# Mutating a minibinder against an ArsR/SmtB family regulator

The target is a metalloregulator ArsR/SmtB family transcription factor from Micrococcales.

Target sequence: MREDLEPAAELFKVLSSASRLRLLRELERERSTVGSLAERTGLSQPLVSQHLRTLRSAGLVAVERIGREAHYSVADTHVTRIVDDAVRHALEG

Starting binder sequence: SELIEIVDSFREKYEKSGDYDLEGTFELNGKSAEIWAQDDDFYVSYDGQIIYFIPLDGETYSATNAETGISYELTPDNDDFDLLIQ

A model of the two together, with the target as the first chain:
């Protein structure tokens, strides 16, 4: 099969938000709820919820519902490494 | 009333299906909107704004525009939609 770059391009579009990168970095540290993420990032809960939908739809986070609340975690460690490398590169400059 | 009726209909589907990832789209005033649930509350993205709906008793909701902080208690009979949207 010829190399198809469209999925990678879509991945980078998903990652092109500082807010979504911040959420992924928080989830790398621990499984979290929307309220916890909002508190730690300073983003509003509705905005966090919207970003988590985007991340989940892209397969980057997983969700488990415990009682009323959704608990989120990182689903794709390849993406975690890409994000780490990108952040590290940007800080070196 | 149209927005609250849509939210209430979506809530009914959400509660009946048990699908915690239930989402939908609809058209309001000629613009596309999205609706989804988070932790049993309901969210609408419309015209670049997010409005969230916390269910109260009956068909009543506390509806808040996340951008402006403007909020109302709404029912299908009490339609202050235009005051929620900028």
């Amino acid at each position: 099969m010829r190399e198809d770059l469209e999925p990678a391009a879509e991945l980078f579009k998903v990652l092109s938000s500082a807010s979504r990168l911040r959420l992924l970095r928080e989830l790398e540290r621990e499984r979290s709820t929307v309220g916890s993420l909002a508190e730690r990032t300073g983003l509003s809960q509705p905005l966090v919820s919207q970003h988590l939908r985007t991340l989940r739809s892209a397969g980057l986070v997983a969700v488990e519902r415990i009682g009323r609340e959704a608990h989120y975690s990182v689903a794709d460690t390849h993406v975690t490494r890409i994000v780490d490398d990108a952040v590290r590169h940007a800080l070196e400059g | 009333s149209e927005l609250i009726e849509i939210v209430d209909s979506f809530r009914e589907k959400y509660e009946k299906s048990g699908d915690y990832d239930l989402e939908g789209t609809f058209e309001l005033n000629g613009k596309s909107a999205e609706i989804w649930a988070q932790d049993d509350d309901f969210y609408v993205s419309y015209d670049g704004q997010i409005i969230y709906f916390i269910p109260l008793d009956g068909e009543t909701y506390s509806a808040t525009n996340a951008e402006t902080g403007i909020s109302y208690e709404l029912t299908p009979d009490n339609d202050d939609f235009d005051l929620l949207i900028q």

The structures and binding effects described here may be plausible, but all are predicted and none is measured.

## Step 1: Leu83Glu

Leu83 sits in a loop near the binder's C-terminus and makes no lasting contact with the target. Replacing it with glutamate is predicted to be neutral. Glu83 also stays clear of the target, which probably explains why the added charge matters so little. The starting design remains the current lead.

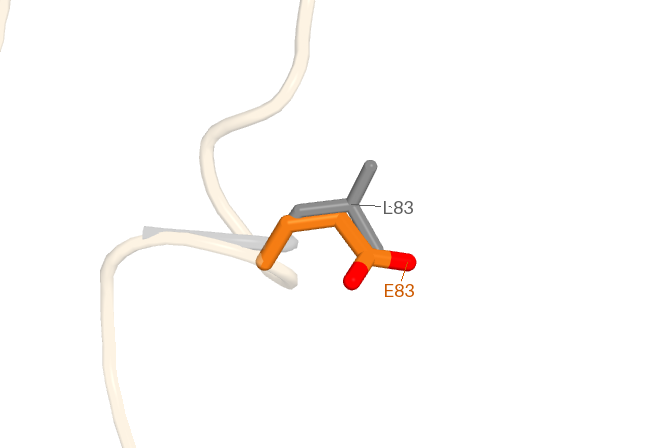
Leu83Glu, with the old side chain gray and the new one orange; target residues, blue in close-ups, are too distant to appear here. Only one of the repeated predictions is pictured each time, with dashes for its possible hydrogen bonds; a bond that most other predictions lack is treated as absent in the text.

## Step 2: Trp36Phe, Gln38Glu, Ser45Met

On the binder's second strand, Trp36 hydrogen-bonds to target Ser49 and lies against Gln50 and Arg53, while Gln38 touches target Val34 and hydrogen-bonds to Ser49 and Tyr72. Binder Ser45, on the third strand, only grazes target Gln50.

The calculation strongly disfavors this combination. The variant cannot be placed reliably on the target, so its contacts are unknown. Phenylalanine lacks tryptophan's hydrogen-bond donor and some of its surface, a possible cause, but any of the three mutations could contribute.

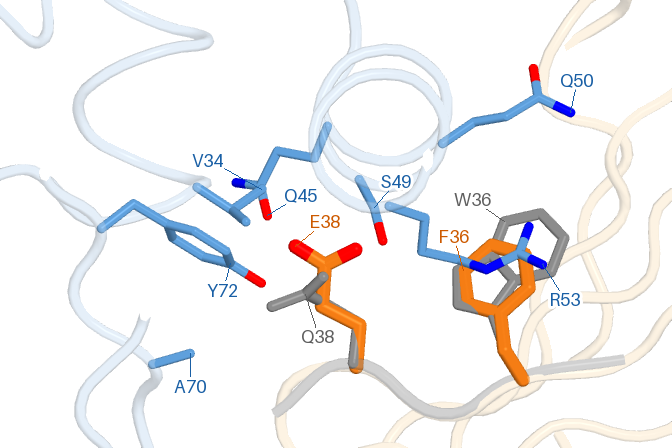
Gln38Glu and Trp36Phe, overlaid on the current lead's pose, near target Val34, Ser49, Gln50, Arg53 and Tyr72.

## Step 3: Asp39Glu

Binder loop residue Asp39 makes a backbone hydrogen bond with target Arg68, bonds to the backbone of Ala70, and rests against the similarly charged Glu69. With this side chain one carbon longer, the design is inferior by the score.

Glu39 retains target Glu69 and Ala70 but loses the Arg68 bond. At target Arg65, bonds from binder Tyr20 and Asp21 replace those from Tyr14 and Asp40, and binder Asp40 takes over Asp41's salt bridge to target Arg68. The extra length seems to shift a whole polar network, unhelpfully in this background.

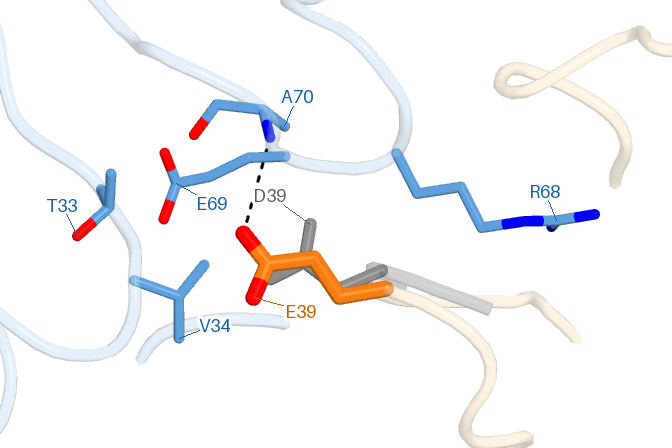
Asp39Glu beside target Arg68, Glu69 and Ala70.

## Step 4: Asp21Gln, Asp40Tyr, Tyr43Trp

In the binder's loops, Asp21 and Asp40 form salt bridges with target Arg56 and Arg65, respectively. Tyr43, on its third strand, leans on target Pro46. Together the mutations are predicted to be very harmful, and no dependable binding arrangement emerges. Removing two acids that face arginines is a likely cost, although the bulkier tryptophan may also interfere.

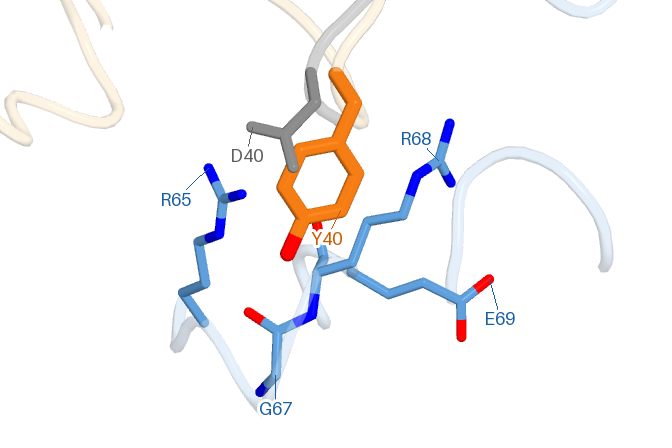
Asp40Tyr, superimposed on the current lead's pose, with target Arg65, Arg68 and Glu69.

## Step 5: Tyr20Phe, Trp36Phe, Ile50Val

Each mutation trims a binder side chain. Loop residue Tyr20 lies along target Arg65, Trp36 meets target Ser49, Gln50 and Arg53, and fourth-strand Ile50 covers target Pro46 and Gln50. The variant is expected to be a much weaker binder. Its position on the target is uncertain; lost packing surface could be responsible, but the effect cannot be assigned to one site.

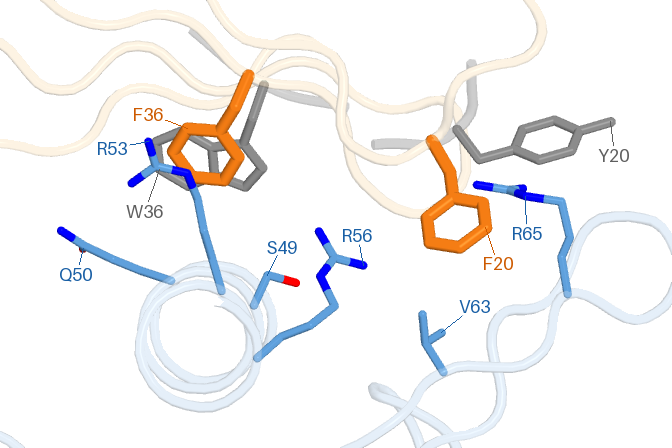
Trp36Phe and Tyr20Phe with target Ser49, Gln50, Arg53 and Arg65.

## Step 6: Ala66Gly

Ala66, in a binder loop, touches target Pro46. Removing its methyl group is predicted to be harmless, though it brings no gain and is not kept. Gly66 only brushes target Ser44 and Pro46, suggesting that the alanine contact contributes little.

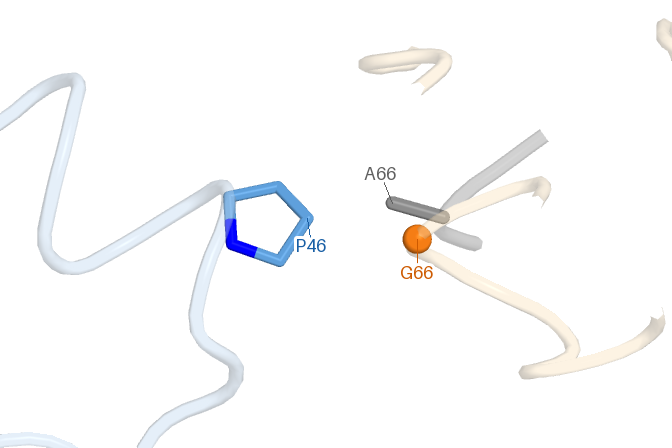
Ala66Gly next to target Pro46.

## Step 7: Glu23Lys, Asp39Ser, Tyr52Phe

Glu23, on the binder's first strand, pairs with target Arg53. Binder Asp39 engages target Arg68 through Ala70, and fourth-strand Tyr52 contacts target Pro46. This set is far inferior by the score and yields no trustworthy complex. Lysine would put a positive charge opposite an arginine, so repulsion is a reasonable suspect, alongside changes to the bonds at position 39.

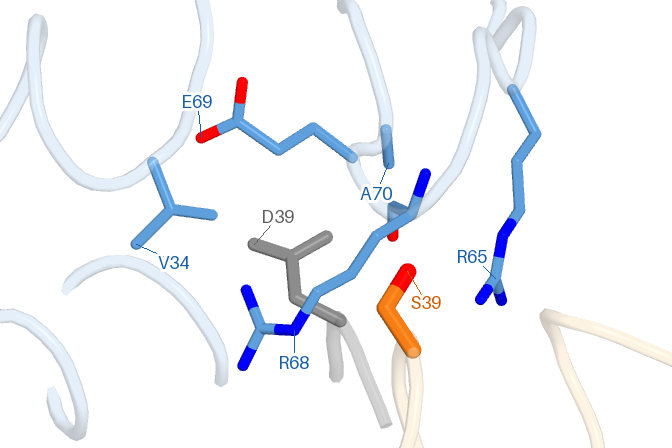
Asp39Ser, overlaid on the current lead's pose, near target Arg68, Glu69 and Ala70.

## Step 8: Glu34Phe, Asp39Glu, Ser45Ile

Glu34, on the binder's second strand, supplies another salt bridge to target Arg53. Binder Asp39 bonds to target Arg68 and Ala70, while Ser45 just reaches target Gln50. The mutations are predicted to be highly deleterious, leaving the binding geometry unresolved. Asp39Glu alone costs less, so the two hydrophobic replacements probably add to the damage, perhaps by depriving target Arg53 of a partner.

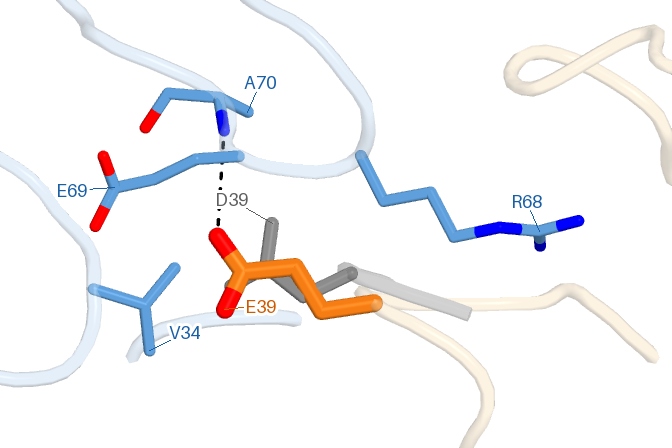
Asp39Glu with target Val34, Arg68, Glu69 and Ala70.

## Step 9: Ile50Val

Binder Ile50 sits against target Pro46 and Gln50, and valine shortens it by one carbon. This mutation is disfavored by the calculation. Even so small a trim leaves the binder without a reliable placement, which suggests that this position needs enough nonpolar reach to meet the target helix.

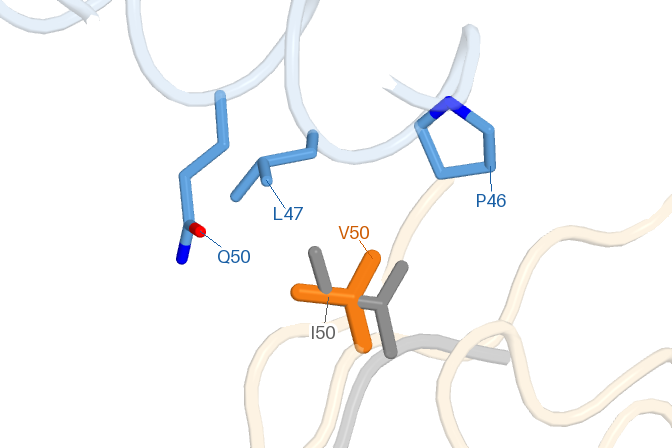
Ile50Val facing target Pro46, Leu47 and Gln50.

## Step 10: Glu23Asp

Aspartate shortens binder Glu23, a salt-bridge partner of target Arg53, while preserving its charge. The calculation neither favors nor disfavors it, and the current lead is unchanged. Asp23 still forms the bridge, and binder Tyr20 picks up a contact with target Val63. Charge appears to matter more than length here, perhaps because arginine is flexible enough to adjust.

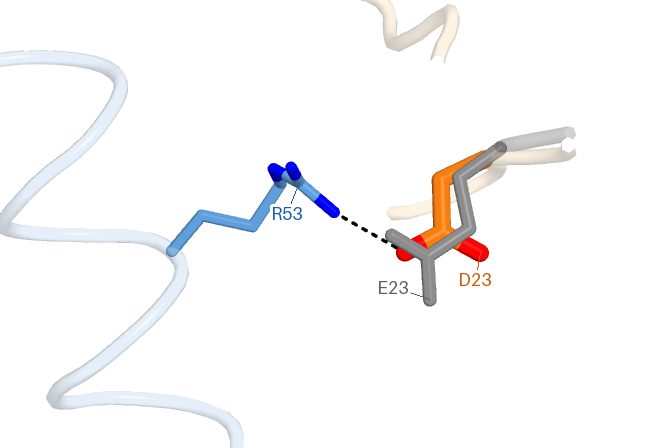
Glu23Asp opposite target Arg53.

## Step 11: Ile50Thr

Threonine replaces binder Ile50 where it meets target Pro46 and Gln50. The result is expected to be a far weaker binder, and its contacts cannot be assigned with confidence. Threonine resembles valine in shape but has a hydroxyl in place of a methyl. Its larger penalty suggests that polarity adds to the cost of lost reach.

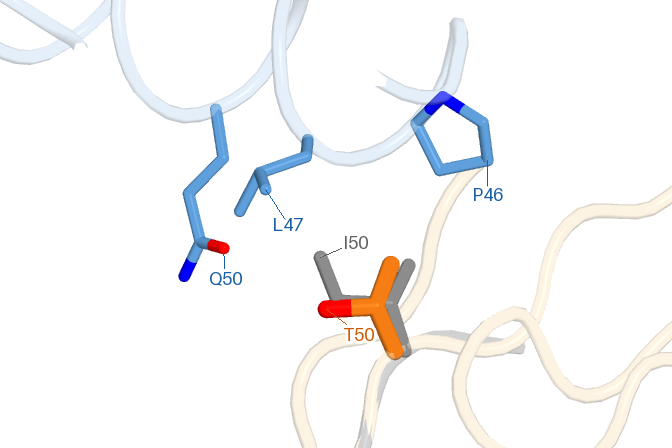
Ile50Thr beside target Pro46, Leu47 and Gln50.

## Step 12: Asp39Leu

Binder Asp39, which bonds to target Arg68 and Ala70 and lies near Glu69, becomes a similarly shaped but nonpolar leucine. This is predicted to be severely harmful. No convincing bound structure results. Leucine's side chain cannot hydrogen-bond to the target backbone, a loss that may outweigh any relief from charge repulsion.

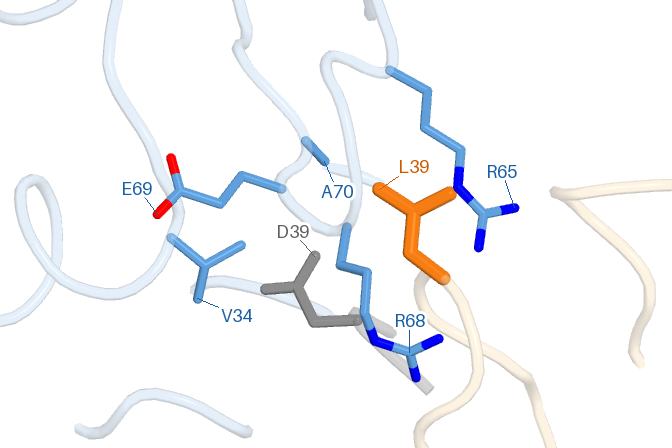
Asp39Leu among target Arg65, Arg68, Glu69 and Ala70.

## Step 13: Glu23Gln, Asp41Ile, Ile50Val

Binder Glu23 and third-strand Asp41 form salt bridges to target Arg53 and Arg68, respectively, while Ile50 contacts target Pro46 and Gln50. The trio is heavily disfavored by the calculation and has no well-defined docking position. Because it fares worse than Ile50Val alone, replacing one or both acids probably adds a penalty.

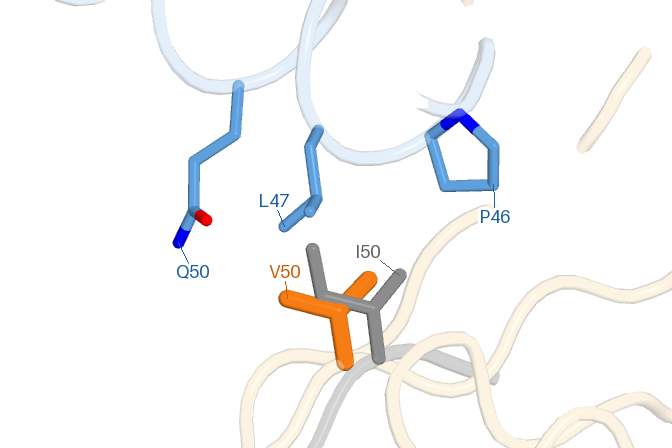
Ile50Val with target Pro46, Leu47 and Gln50.

## Step 14: Asp39Asn

Asparagine keeps the size of binder Asp39, next to target Arg68, Glu69 and Ala70, but removes its charge. The mutation is predicted to be deleterious, though less so than leucine. The complex is too uncertain for contacts to explain why. An amide might preserve some hydrogen bonding while being a poorer acceptor than a carboxylate.

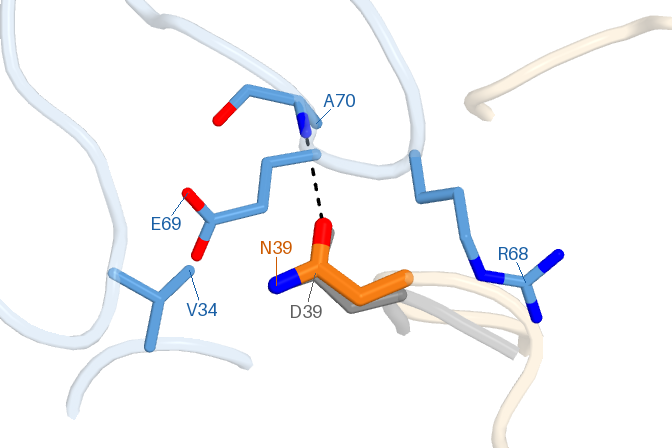
Asp39Asn near target Arg68, Glu69 and Ala70.

## Step 15: Gln38Glu, Ile51Leu, Tyr52Trp

Binder Gln38 touches target Val34 and hydrogen-bonds to Ser49 and Tyr72. On the binder's fourth strand, Ile51 has no persistent target contact, and Tyr52 rests on target Pro46. The combination is favored by the calculation and replaces the starting design as the current lead.

Glu38 keeps both hydrogen bonds and presses against target Val34 and Tyr72. Trp52 spans target Gln45 as well as Pro46, while Leu51 stays out of contact. Elsewhere, binder Tyr20 gains a backbone hydrogen bond with target Arg65 and touches Arg68, and binder Asp21 adds a salt bridge to Arg65. Binder Tyr14 releases target Arg65, and Asp39 loses both its bond to target Arg68 and its close approach to Glu69's charge.

A broader ring and a charged hydrogen-bond acceptor could both help, but neither is isolated. Gln38Glu also appears in step 2, a reminder that a poor combination does not condemn each of its members.

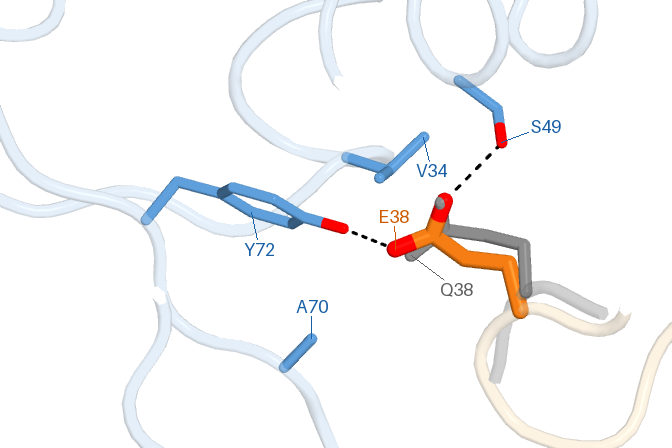
Gln38Glu with target Val34, Ser49, Ala70 and Tyr72.

## Step 16: Tyr20Gln, Trp36Gln, Ile50Val

In the current lead, Tyr20 contacts target Arg65 and Arg68, Trp36 engages target Ser49, Gln50 and Arg53, and Ile50 reaches target Pro46, Leu47 and Gln50. By the score, the variant is greatly inferior. It finds no credible seat on the target, plausibly because two flexible amides cannot replace broad aromatic surfaces, on top of the shortened side chain at position 50.

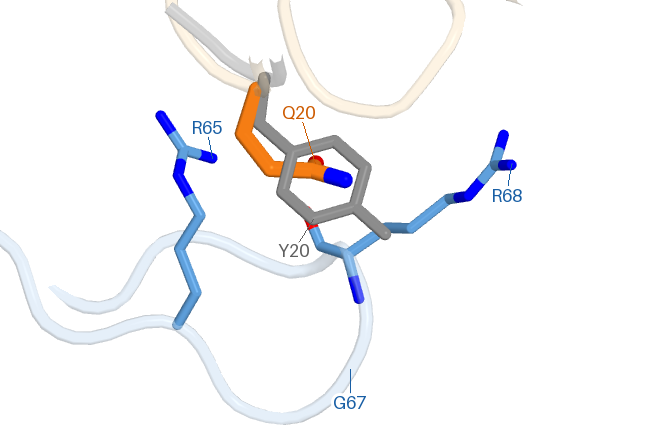
Tyr20Gln, superimposed on the current lead's pose, with target Arg65, Gly67 and Arg68.

## Step 17: Ala66Asp

Binder Ala66, whose only partner is target Pro46, becomes aspartate. This mutation is predicted to be beneficial and joins the current lead. Asp66 retains the proline contact and adds a hydrogen bond to target Ser44, just before the helix, while binder Glu38 gains packing against target Ser49.

As the only mutation in this step, Ala66Asp earns the credit. Since glycine makes little difference here, the gain probably comes from reaching a new polar partner.

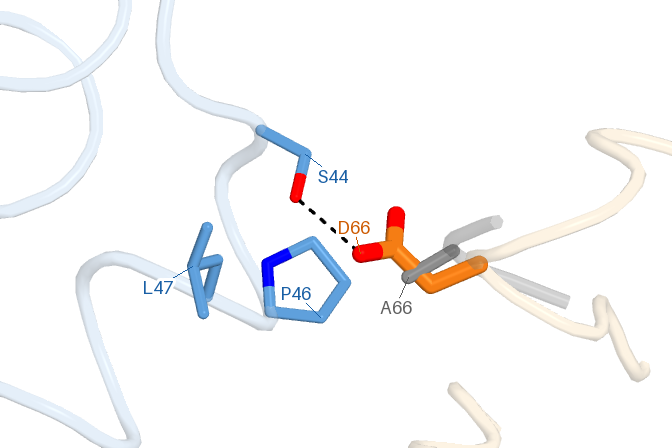
Ala66Asp beside target Ser44, Pro46 and Leu47.

## Step 18: Tyr14Lys, Asp39Glu, Ile50Leu

Tyr14, in the binder's first helix, now has no stable target contact. Binder Asp39 bonds to the backbone of target Ala70, and Ile50 meets target Pro46, Leu47 and Gln50. The variant is expected to be a stronger binder, and all three mutations are carried forward.

Glu39 keeps the backbone bond and adds packing against target Glu69 and Ala70. Leu50 has the same partners as isoleucine, consistent with a need for nonpolar bulk, and Lys14 remains out of contact. Asp39Glu is disfavored alone in step 3, so either its altered surroundings now suit it or the other mutations offset its cost. The contacts do not settle which.

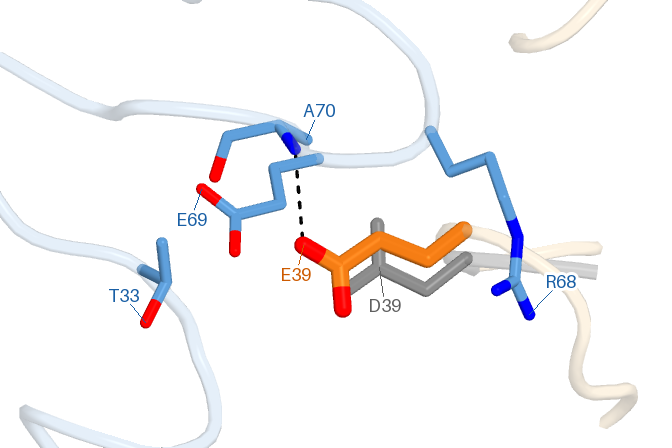
Asp39Glu with target Thr33, Arg68, Glu69 and Ala70.

## Step 19: Glu38Asp, Glu39Arg, Asp66Glu

Binder Glu38 hydrogen-bonds to target Ser49 and Tyr72, and Glu39 to the backbone of target Ala70. Binder Asp66 bonds to target Ser44 and touches Pro46. Changing all three is predicted to be strongly deleterious, so the current lead stands.

Asp38 only skims its neighbors, apparently too short to make the hydrogen bonds. Arg39 touches target Glu69 but forms no salt bridge and loses the Ala70 bond. Glu66 keeps target Ser44 but leaves Pro46, and binder Leu50 loses target Leu47. Several of these losses may share the blame.

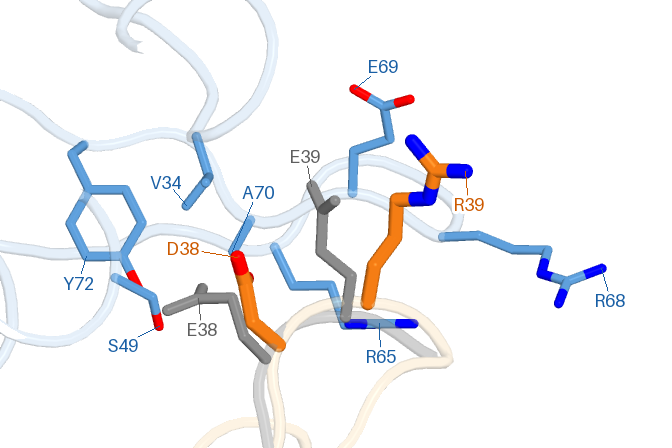
Glu38Asp and Glu39Arg near target Val34, Ser49, Glu69, Ala70 and Tyr72.

## What the predictions favor for this target

The best design comes from step 18 and is far superior to the start by the score, with a confidently predicted interface. It carries Tyr14Lys, Gln38Glu, Asp39Glu, Ile50Leu, Ile51Leu, Tyr52Trp and Ala66Asp.

Final binder sequence: SELIEIVDSFREKKEKSGDYDLEGTFELNGKSAEIWAEEDDFYVSYDGQLLWFIPLDGETYSATNDETGISYELTPDNDDFDLLIQ

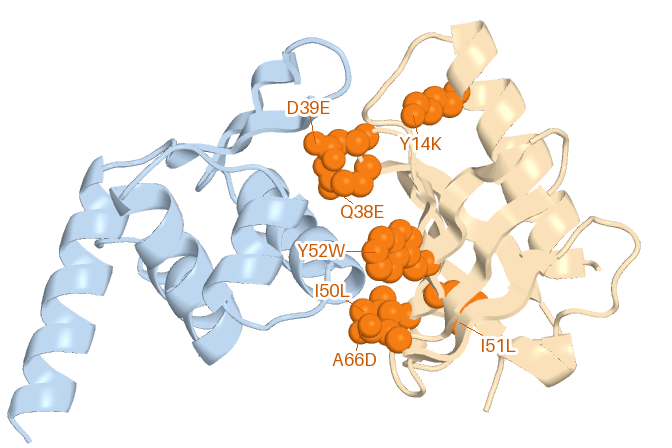
The final complex, with the target pale blue, the binder pale orange and the side chains that differ from the start as orange spheres.

The predictions favor acids opposite the target's arginines. In the final model, binder Asp21 pairs with target Arg56 and Arg65, Glu23 and Glu34 with target Arg53, and Asp40 with target Arg68. Either acid serves at position 23.

They also favor substantial nonpolar surface around target Pro46, supplied by binder Tyr43, Trp52 and leucine or isoleucine at position 50. Binder Trp36 and Tyr20 lie against target Arg53 and Arg65 and seem worth keeping, though that evidence comes only from combined mutations.

Hydrogen bonds call for acceptors of suitable length: binder Glu38 for target Ser49 and Tyr72, Asp66 for target Ser44, and an acid at position 39 for the backbone of target Ala70, where the preferred length may depend on context.

The clearest things to avoid are a smaller or polar side chain at binder position 50 and an uncharged one at position 39. Combinations that remove the arginine-facing acids, shrink Trp36 or shorten Glu38 are also predicted to weaken binding.